Side chains at the interface of a FadM minibinder

The starting design was a 73-residue minibinder set against an exposed strand of FadM, a long-chain acyl-CoA thioesterase from Bacillota. All structures and binding effects described here were computed, and none was measured.

Target sequence: MEASLEIIVRSTEIDVNGHVNNAKYLEYLEWGREEWYEQAQLPYDKFLEMNIQTVTVNINVNYRKECLQNDRLTITTRPEKIGRTSYVLKQEIHNQRGELVADALVTSVAMDSKERTSRPVPNELAALFS

Starting design: SYNFNFNLAEYLGNADLPDPFAQFKGFNMDKLEAGFEKAHRIFETRFEAGELSEKELRDFERFKVAYAQFLAQ

The binder's first residues ran alongside target V57 to Y63, with binder Y2, F4, F6 and L8 pairing backbone to backbone with that strand. Binder F21 lay near the target loop at G83 to T85, while binder F24, F27 and M29 covered a hydrophobic surface formed by target V55, V57, V109 and M111. Binder D30 and E33 made salt bridges with target R116. Each variant below carried mutations in the binder and was compared with the working design, meaning the best design up to that point.

With N7R, computed binding went down sharply. Binder N7 had rested against target N58 and hydrogen-bonded to it. The long, charged arginine may have suited that small polar partner poorly, but the variant could not be placed reliably on the target.

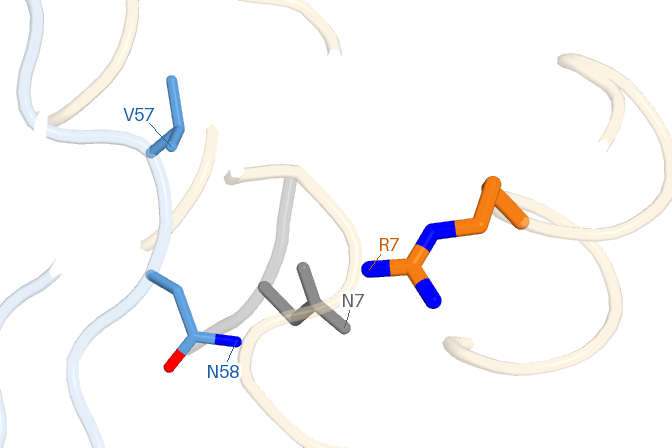
N7R laid onto the earlier design's pose, with the old side chain in gray, the new one in orange, and target V57 and N58 in blue. Only one of the repeated predictions is pictured each time, with dashes for its possible hydrogen bonds; the discussion ignores those that don't recur across predictions.

N7I also sent computed binding far down. Isoleucine is close to asparagine in size but has no side-chain group that can hydrogen-bond to target N58. No dependable pose emerged, although the two results suggested a preference for a compact polar residue here.

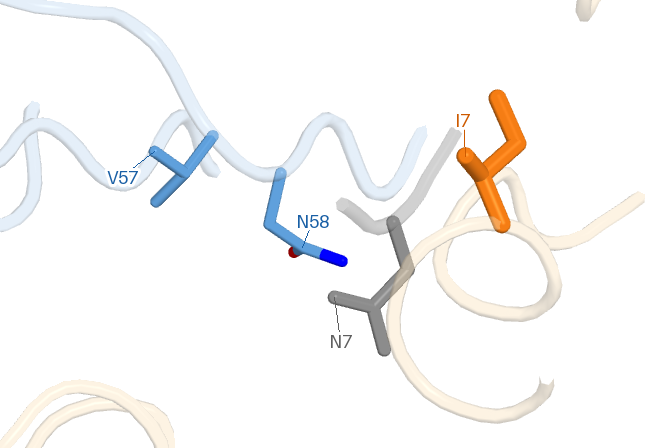
N7I beside target V57 and N58.

Computed binding went down steeply with D30I. The mutation removed the carboxylate that had paired with target R116, and the binder's placement became uncertain. A hydrophobic side chain was probably a poor neighbor for that positive charge.

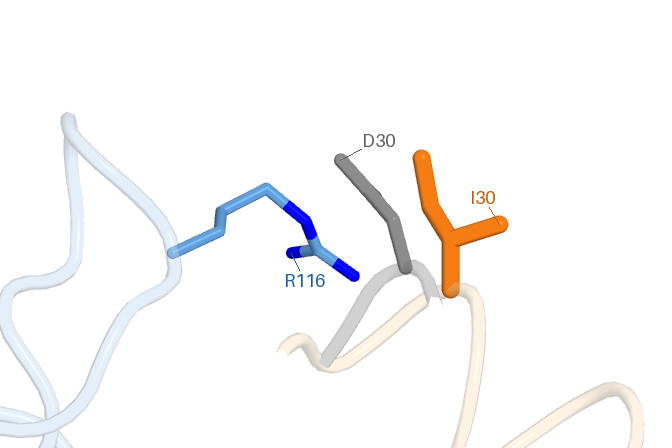
D30I beside target R116.

For Q23F+Q73E, computed binding went down. Binder position 23 had no lasting contact with the target before or after. Binder Q73 had lain against target V55 and T56 and hydrogen-bonded to the T56 backbone, whereas E73 only grazed that stretch. Glutamate lacks the amide's hydrogen-bond donor, which may have mattered, but neither mutation was tested alone.

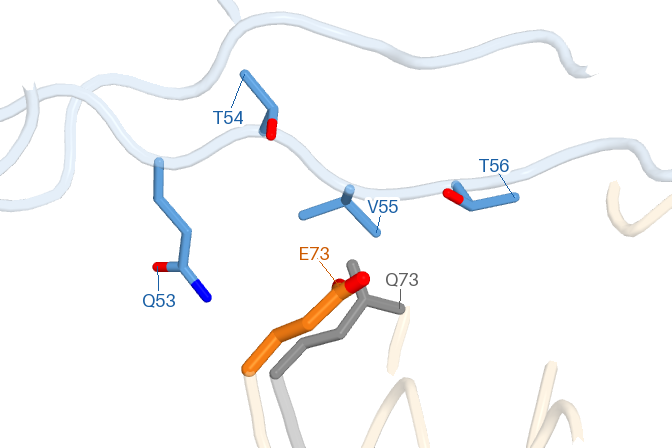
Q73E with target Q53, T54, V55 and T56.

M29W+R62N drove computed binding up by a large margin. Binder W29 kept methionine's contacts with target V55, M111 and R116, including the backbone pairing with R116, and also reached target Q53. Binder R62 had made no steady contact, but the asparagine replacing it touched target L26 and hydrogen-bonded to target Y63 and the backbone of A23. A broader ring on the hydrophobic surface and a short amide at a second site could both have helped. The pair was carried forward in the new working design.

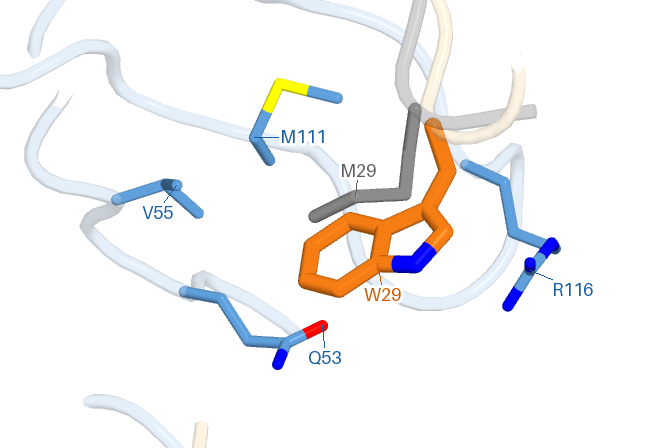
M29W with target Q53, V55, M111 and R116.

With F6D+Q69R, computed binding went far down. Binder F6 had bonded through its backbone to target N58 and I59, and binder Q69 had hydrogen-bonded to target E30 and the backbone of L26. Aspartate generally favors strands less than phenylalanine does, and arginine may not have fitted where glutamine did, despite the nearby acid. Without a reliable pose or separate tests, the cause remained open.

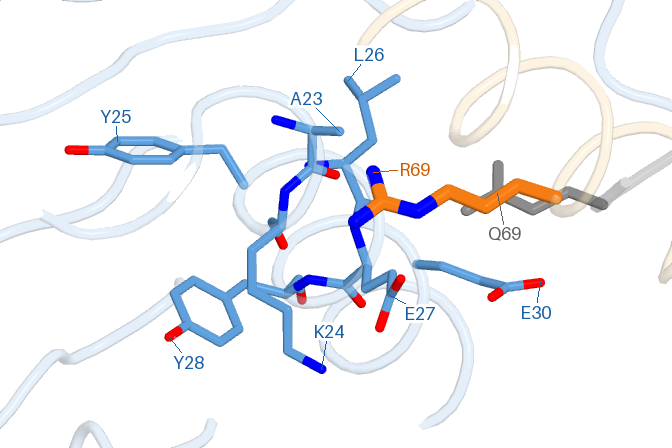
Q69R laid onto the earlier design's pose, near target residues including A23, L26, E27 and E30.

N3L+K25S brought computed binding down heavily. Binder N3 had hydrogen-bonded to target N60, N62 and the backbone of V61, while L3 hardly met them. Binder position 25, previously at the fringe, gained a backbone hydrogen bond to target S118. Losing the amide's polar network seemed the likelier cause, though the mutations were not separated.

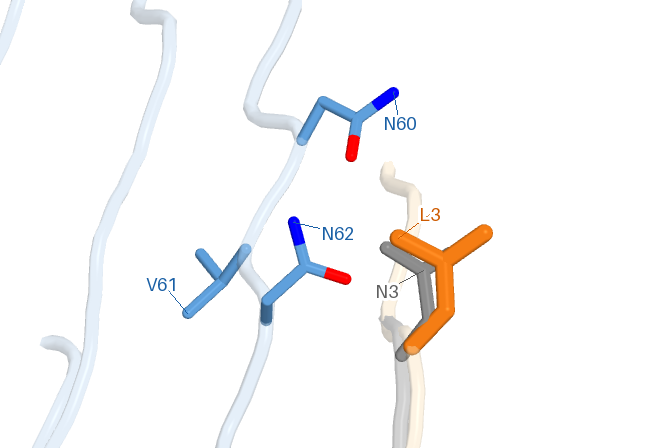
N3L with target N60, V61 and N62.

After S1L+Y2R, computed binding stayed about level. Binder L1 settled against target R64. Binder R2 preserved tyrosine's packing and backbone pairing with target Y63, adding a hydrogen bond to target N22 and a salt bridge with target E66. The added contacts brought no predicted advantage, perhaps because exposed polar groups already interact well with water, and the pair was not kept.

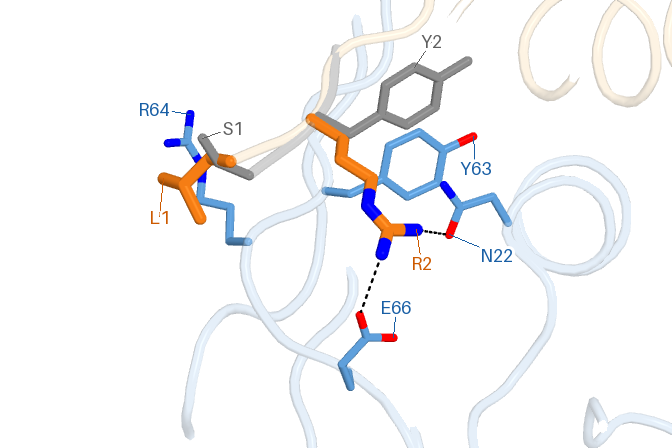
S1L+Y2R with target N22, Y63, R64 and E66.

F21N left computed binding essentially unchanged. The binder's ring had rested on target K81, S86 and V88, whereas asparagine found no consistent partner. That packing apparently contributed little, or a new contact between binder Q23 and target R84 made up for it. The working design stayed as it was.

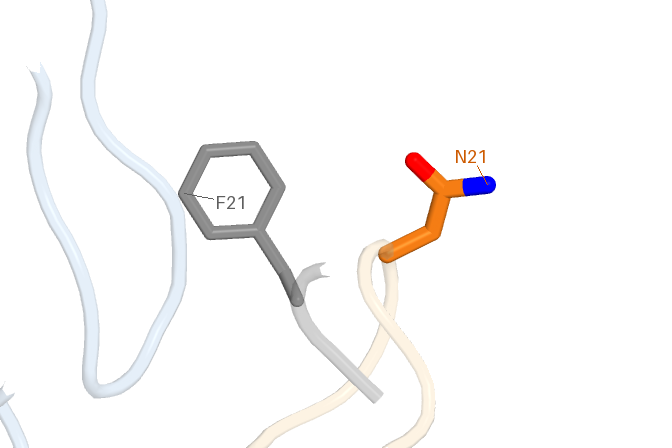
F21N, with the old binder laid onto the new pose and no target residue near enough to draw.

Computed binding went up with F21D. In place of the ring's contacts, binder D21 lay against target G83 and R84 and hydrogen-bonded to the backbones of R84, T85 and S86 and the side chains of T85 and S86. A carboxylate is a good acceptor for backbone NH groups and hydroxyls, which may explain why aspartate helped where the similarly sized asparagine had not. The salt bridge from binder D30 to target R116, absent in the preceding working design, also returned. F21D was carried forward.

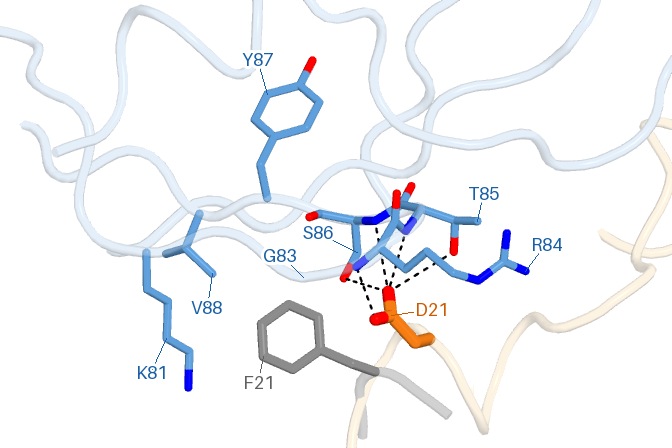
F21D with target K81 and G83 through V88.

With N7S+F24R, computed binding went down. Binder S7 only brushed target N58, against which asparagine had packed. Binder F24 had covered target V57 and V109, but R24 left those valines and made just a glancing contact with target R84. Either loss of packing could have been responsible.

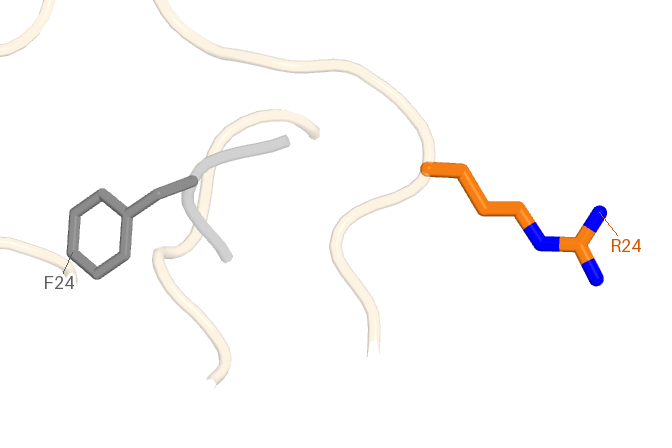
F24R, with the old binder laid onto the new pose and no target residue within drawing range.

L8H took computed binding down sharply. Binder L8 had both packed against target V57 and paired with its backbone, and histidine maintained neither interaction. The more polar, rigid ring probably fitted poorly against the valine and loosened this end of the strand pairing.

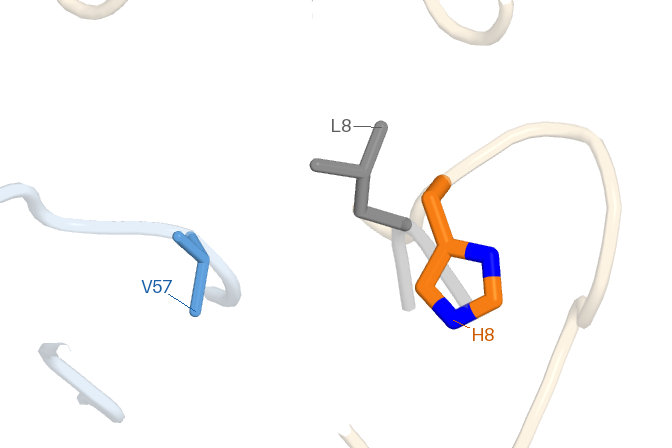
L8H beside target V57.

Computed binding held roughly steady with K25L. Lysine had only skimmed target S118, and leucine did little more at target R84 and S118, consistent with a side chain on the margin of the interface. The working design kept K25.

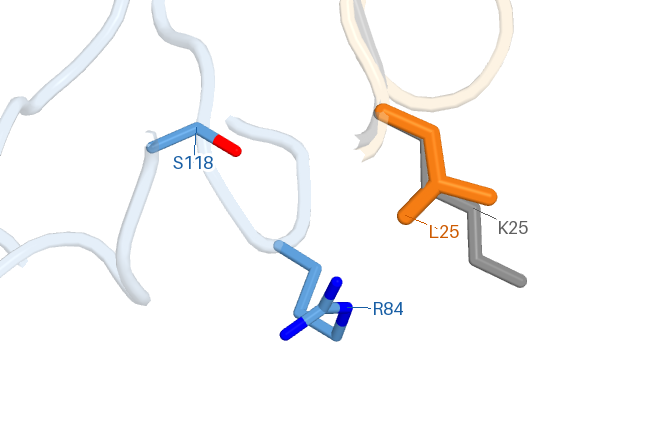
K25L with target R84 and S118.

For N5Y+K25T, computed binding went a long way down. Binder N5 had hydrogen-bonded to target N58 and leaned on target N60, and the variant had no trustworthy pose. Since position 25 had tolerated leucine, the bulky tyrosine was the more plausible cause, although an effect of threonine could not be excluded.

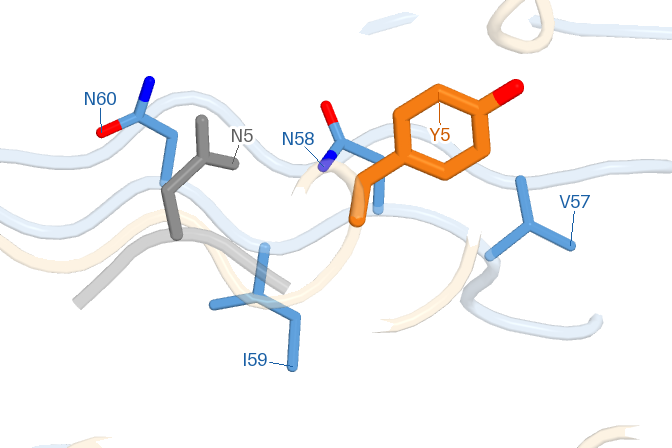
N5Y laid onto the earlier design's pose, with target V57, N58, I59 and N60.

Y2I+F6L moved computed binding down. Binder I2 retained tyrosine's contacts with target Y63, and binder L6 still paired with target I59 but lost the backbone hydrogen bond to target N58. Elsewhere, binder F4 came away from target I59 and binder R58 lost its hydrogen bond to target N22, while other contacts formed. These scattered shifts gave no clear explanation.

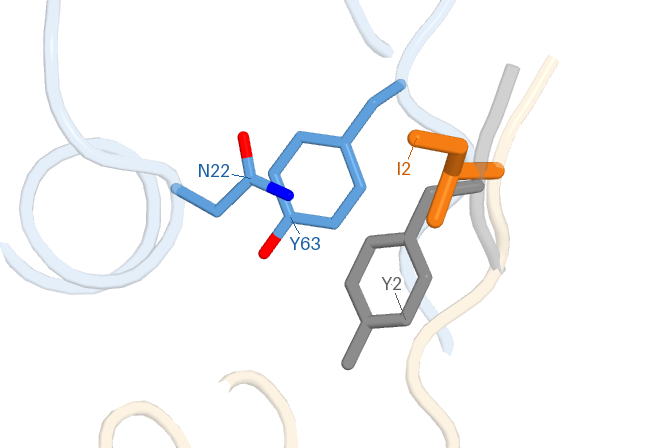
Y2I with target N22 and Y63.

With F27V, computed binding went up. In the working design, F27 had been held only by backbone pairing with target S118. Valine preserved that pairing and added packing against target M111, suggesting that a smaller hydrophobic side chain fitted this binder loop better. F27V joined the working design.

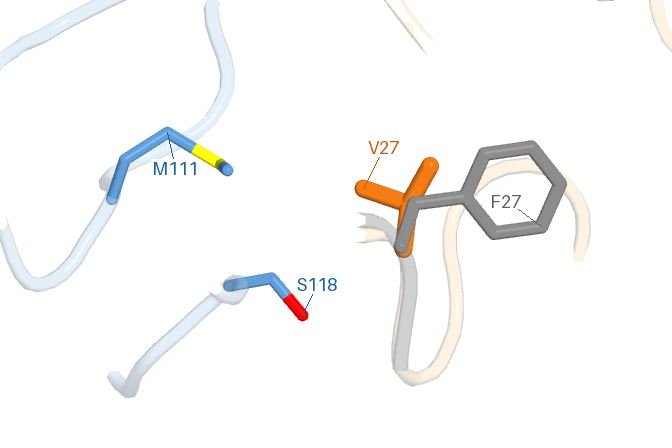
F27V with target M111 and S118.

Computed binding went down with F4L. Binder F4 had spanned target L26 on a helix and I59 on the strand. Leucine kept the backbone pairing with target V61 but packed against V61 instead, and binder Q69 lost its hydrogen bond to the backbone of target L26. The ring's reach seemed to matter beyond hydrophobicity alone.

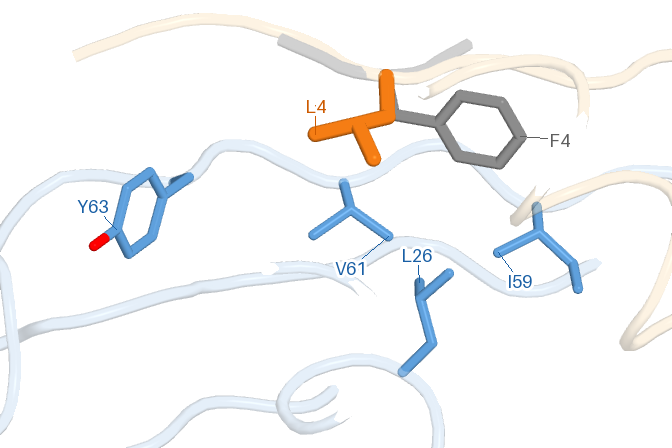
F4L with target L26, I59, V61 and Y63.

F24K likewise brought computed binding down. Lysine gave up the ring's packing on target V57 and V109 and found no stable contact, while binder P20 parted from target T107. Together with the earlier variant containing F24R, this suggested that the two valines were better matched by a hydrophobic side chain than a charged one.

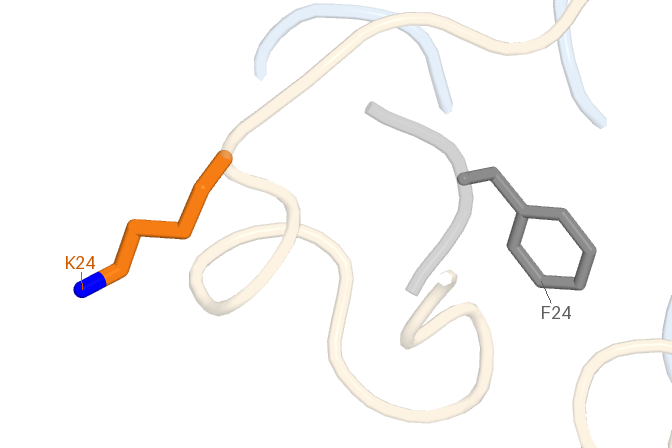
F24K, with the old binder laid onto the new pose and no target residue close enough to show.

F6L made no appreciable difference to computed binding. Leucine again held the backbone pairing with target I59 and lost the bond to target N58, so the ring appeared dispensable. This pointed toward Y2I as the cause of the drop with Y2I+F6L, though the working design had since gained F27V. F6L was not adopted.

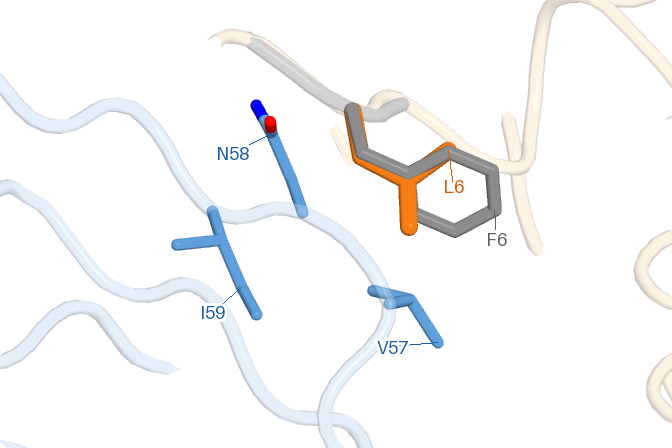
F6L with target V57, N58 and I59.

The best design overall carried F21D+F27V+M29W+R62N. Its computed binding was far above that of the start, and its interface was predicted with confidence.

Final design: SYNFNFNLAEYLGNADLPDPDAQFKGVNWDKLEAGFEKAHRIFETRFEAGELSEKELRDFENFKVAYAQFLAQ

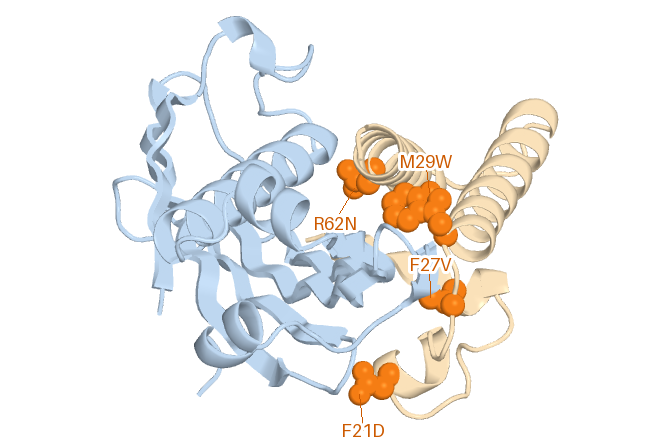
The whole final complex, with the target in pale blue, the binder in pale orange and the side chains changed by F21D+F27V+M29W+R62N as orange spheres.

The predictions favored a binder that paired its backbone with target V57 to Y63 and supported that pairing with two kinds of side chain. Asparagines at binder positions 3, 5 and 7 met target N58, N60 and N62, while an aromatic ring at binder position 4 and leucine at 8 covered hydrophobic residues. Binder position 6 accepted phenylalanine or leucine, and position 2 accepted tyrosine or, alongside S1L, arginine.

Beyond the strand, they favored hydrophobic residues of suitable size over target V55, V57, V109 and M111, namely binder F24, V27 and W29. Aspartate suited binder position 21, facing the target's G83 to S86 stretch, and position 30, facing target R116. Amides at binder positions 62 and 69 reached the target helix bearing A23, L26 and E30, although the benefit of binder N62 was seen only together with W29. The predictions argued against replacing the binder strand's asparagines with hydrophobic or bulky residues, shrinking F4 to leucine, placing histidine at 8 or a positive charge at 24, and exchanging the acid at 30 for a hydrophobic side chain.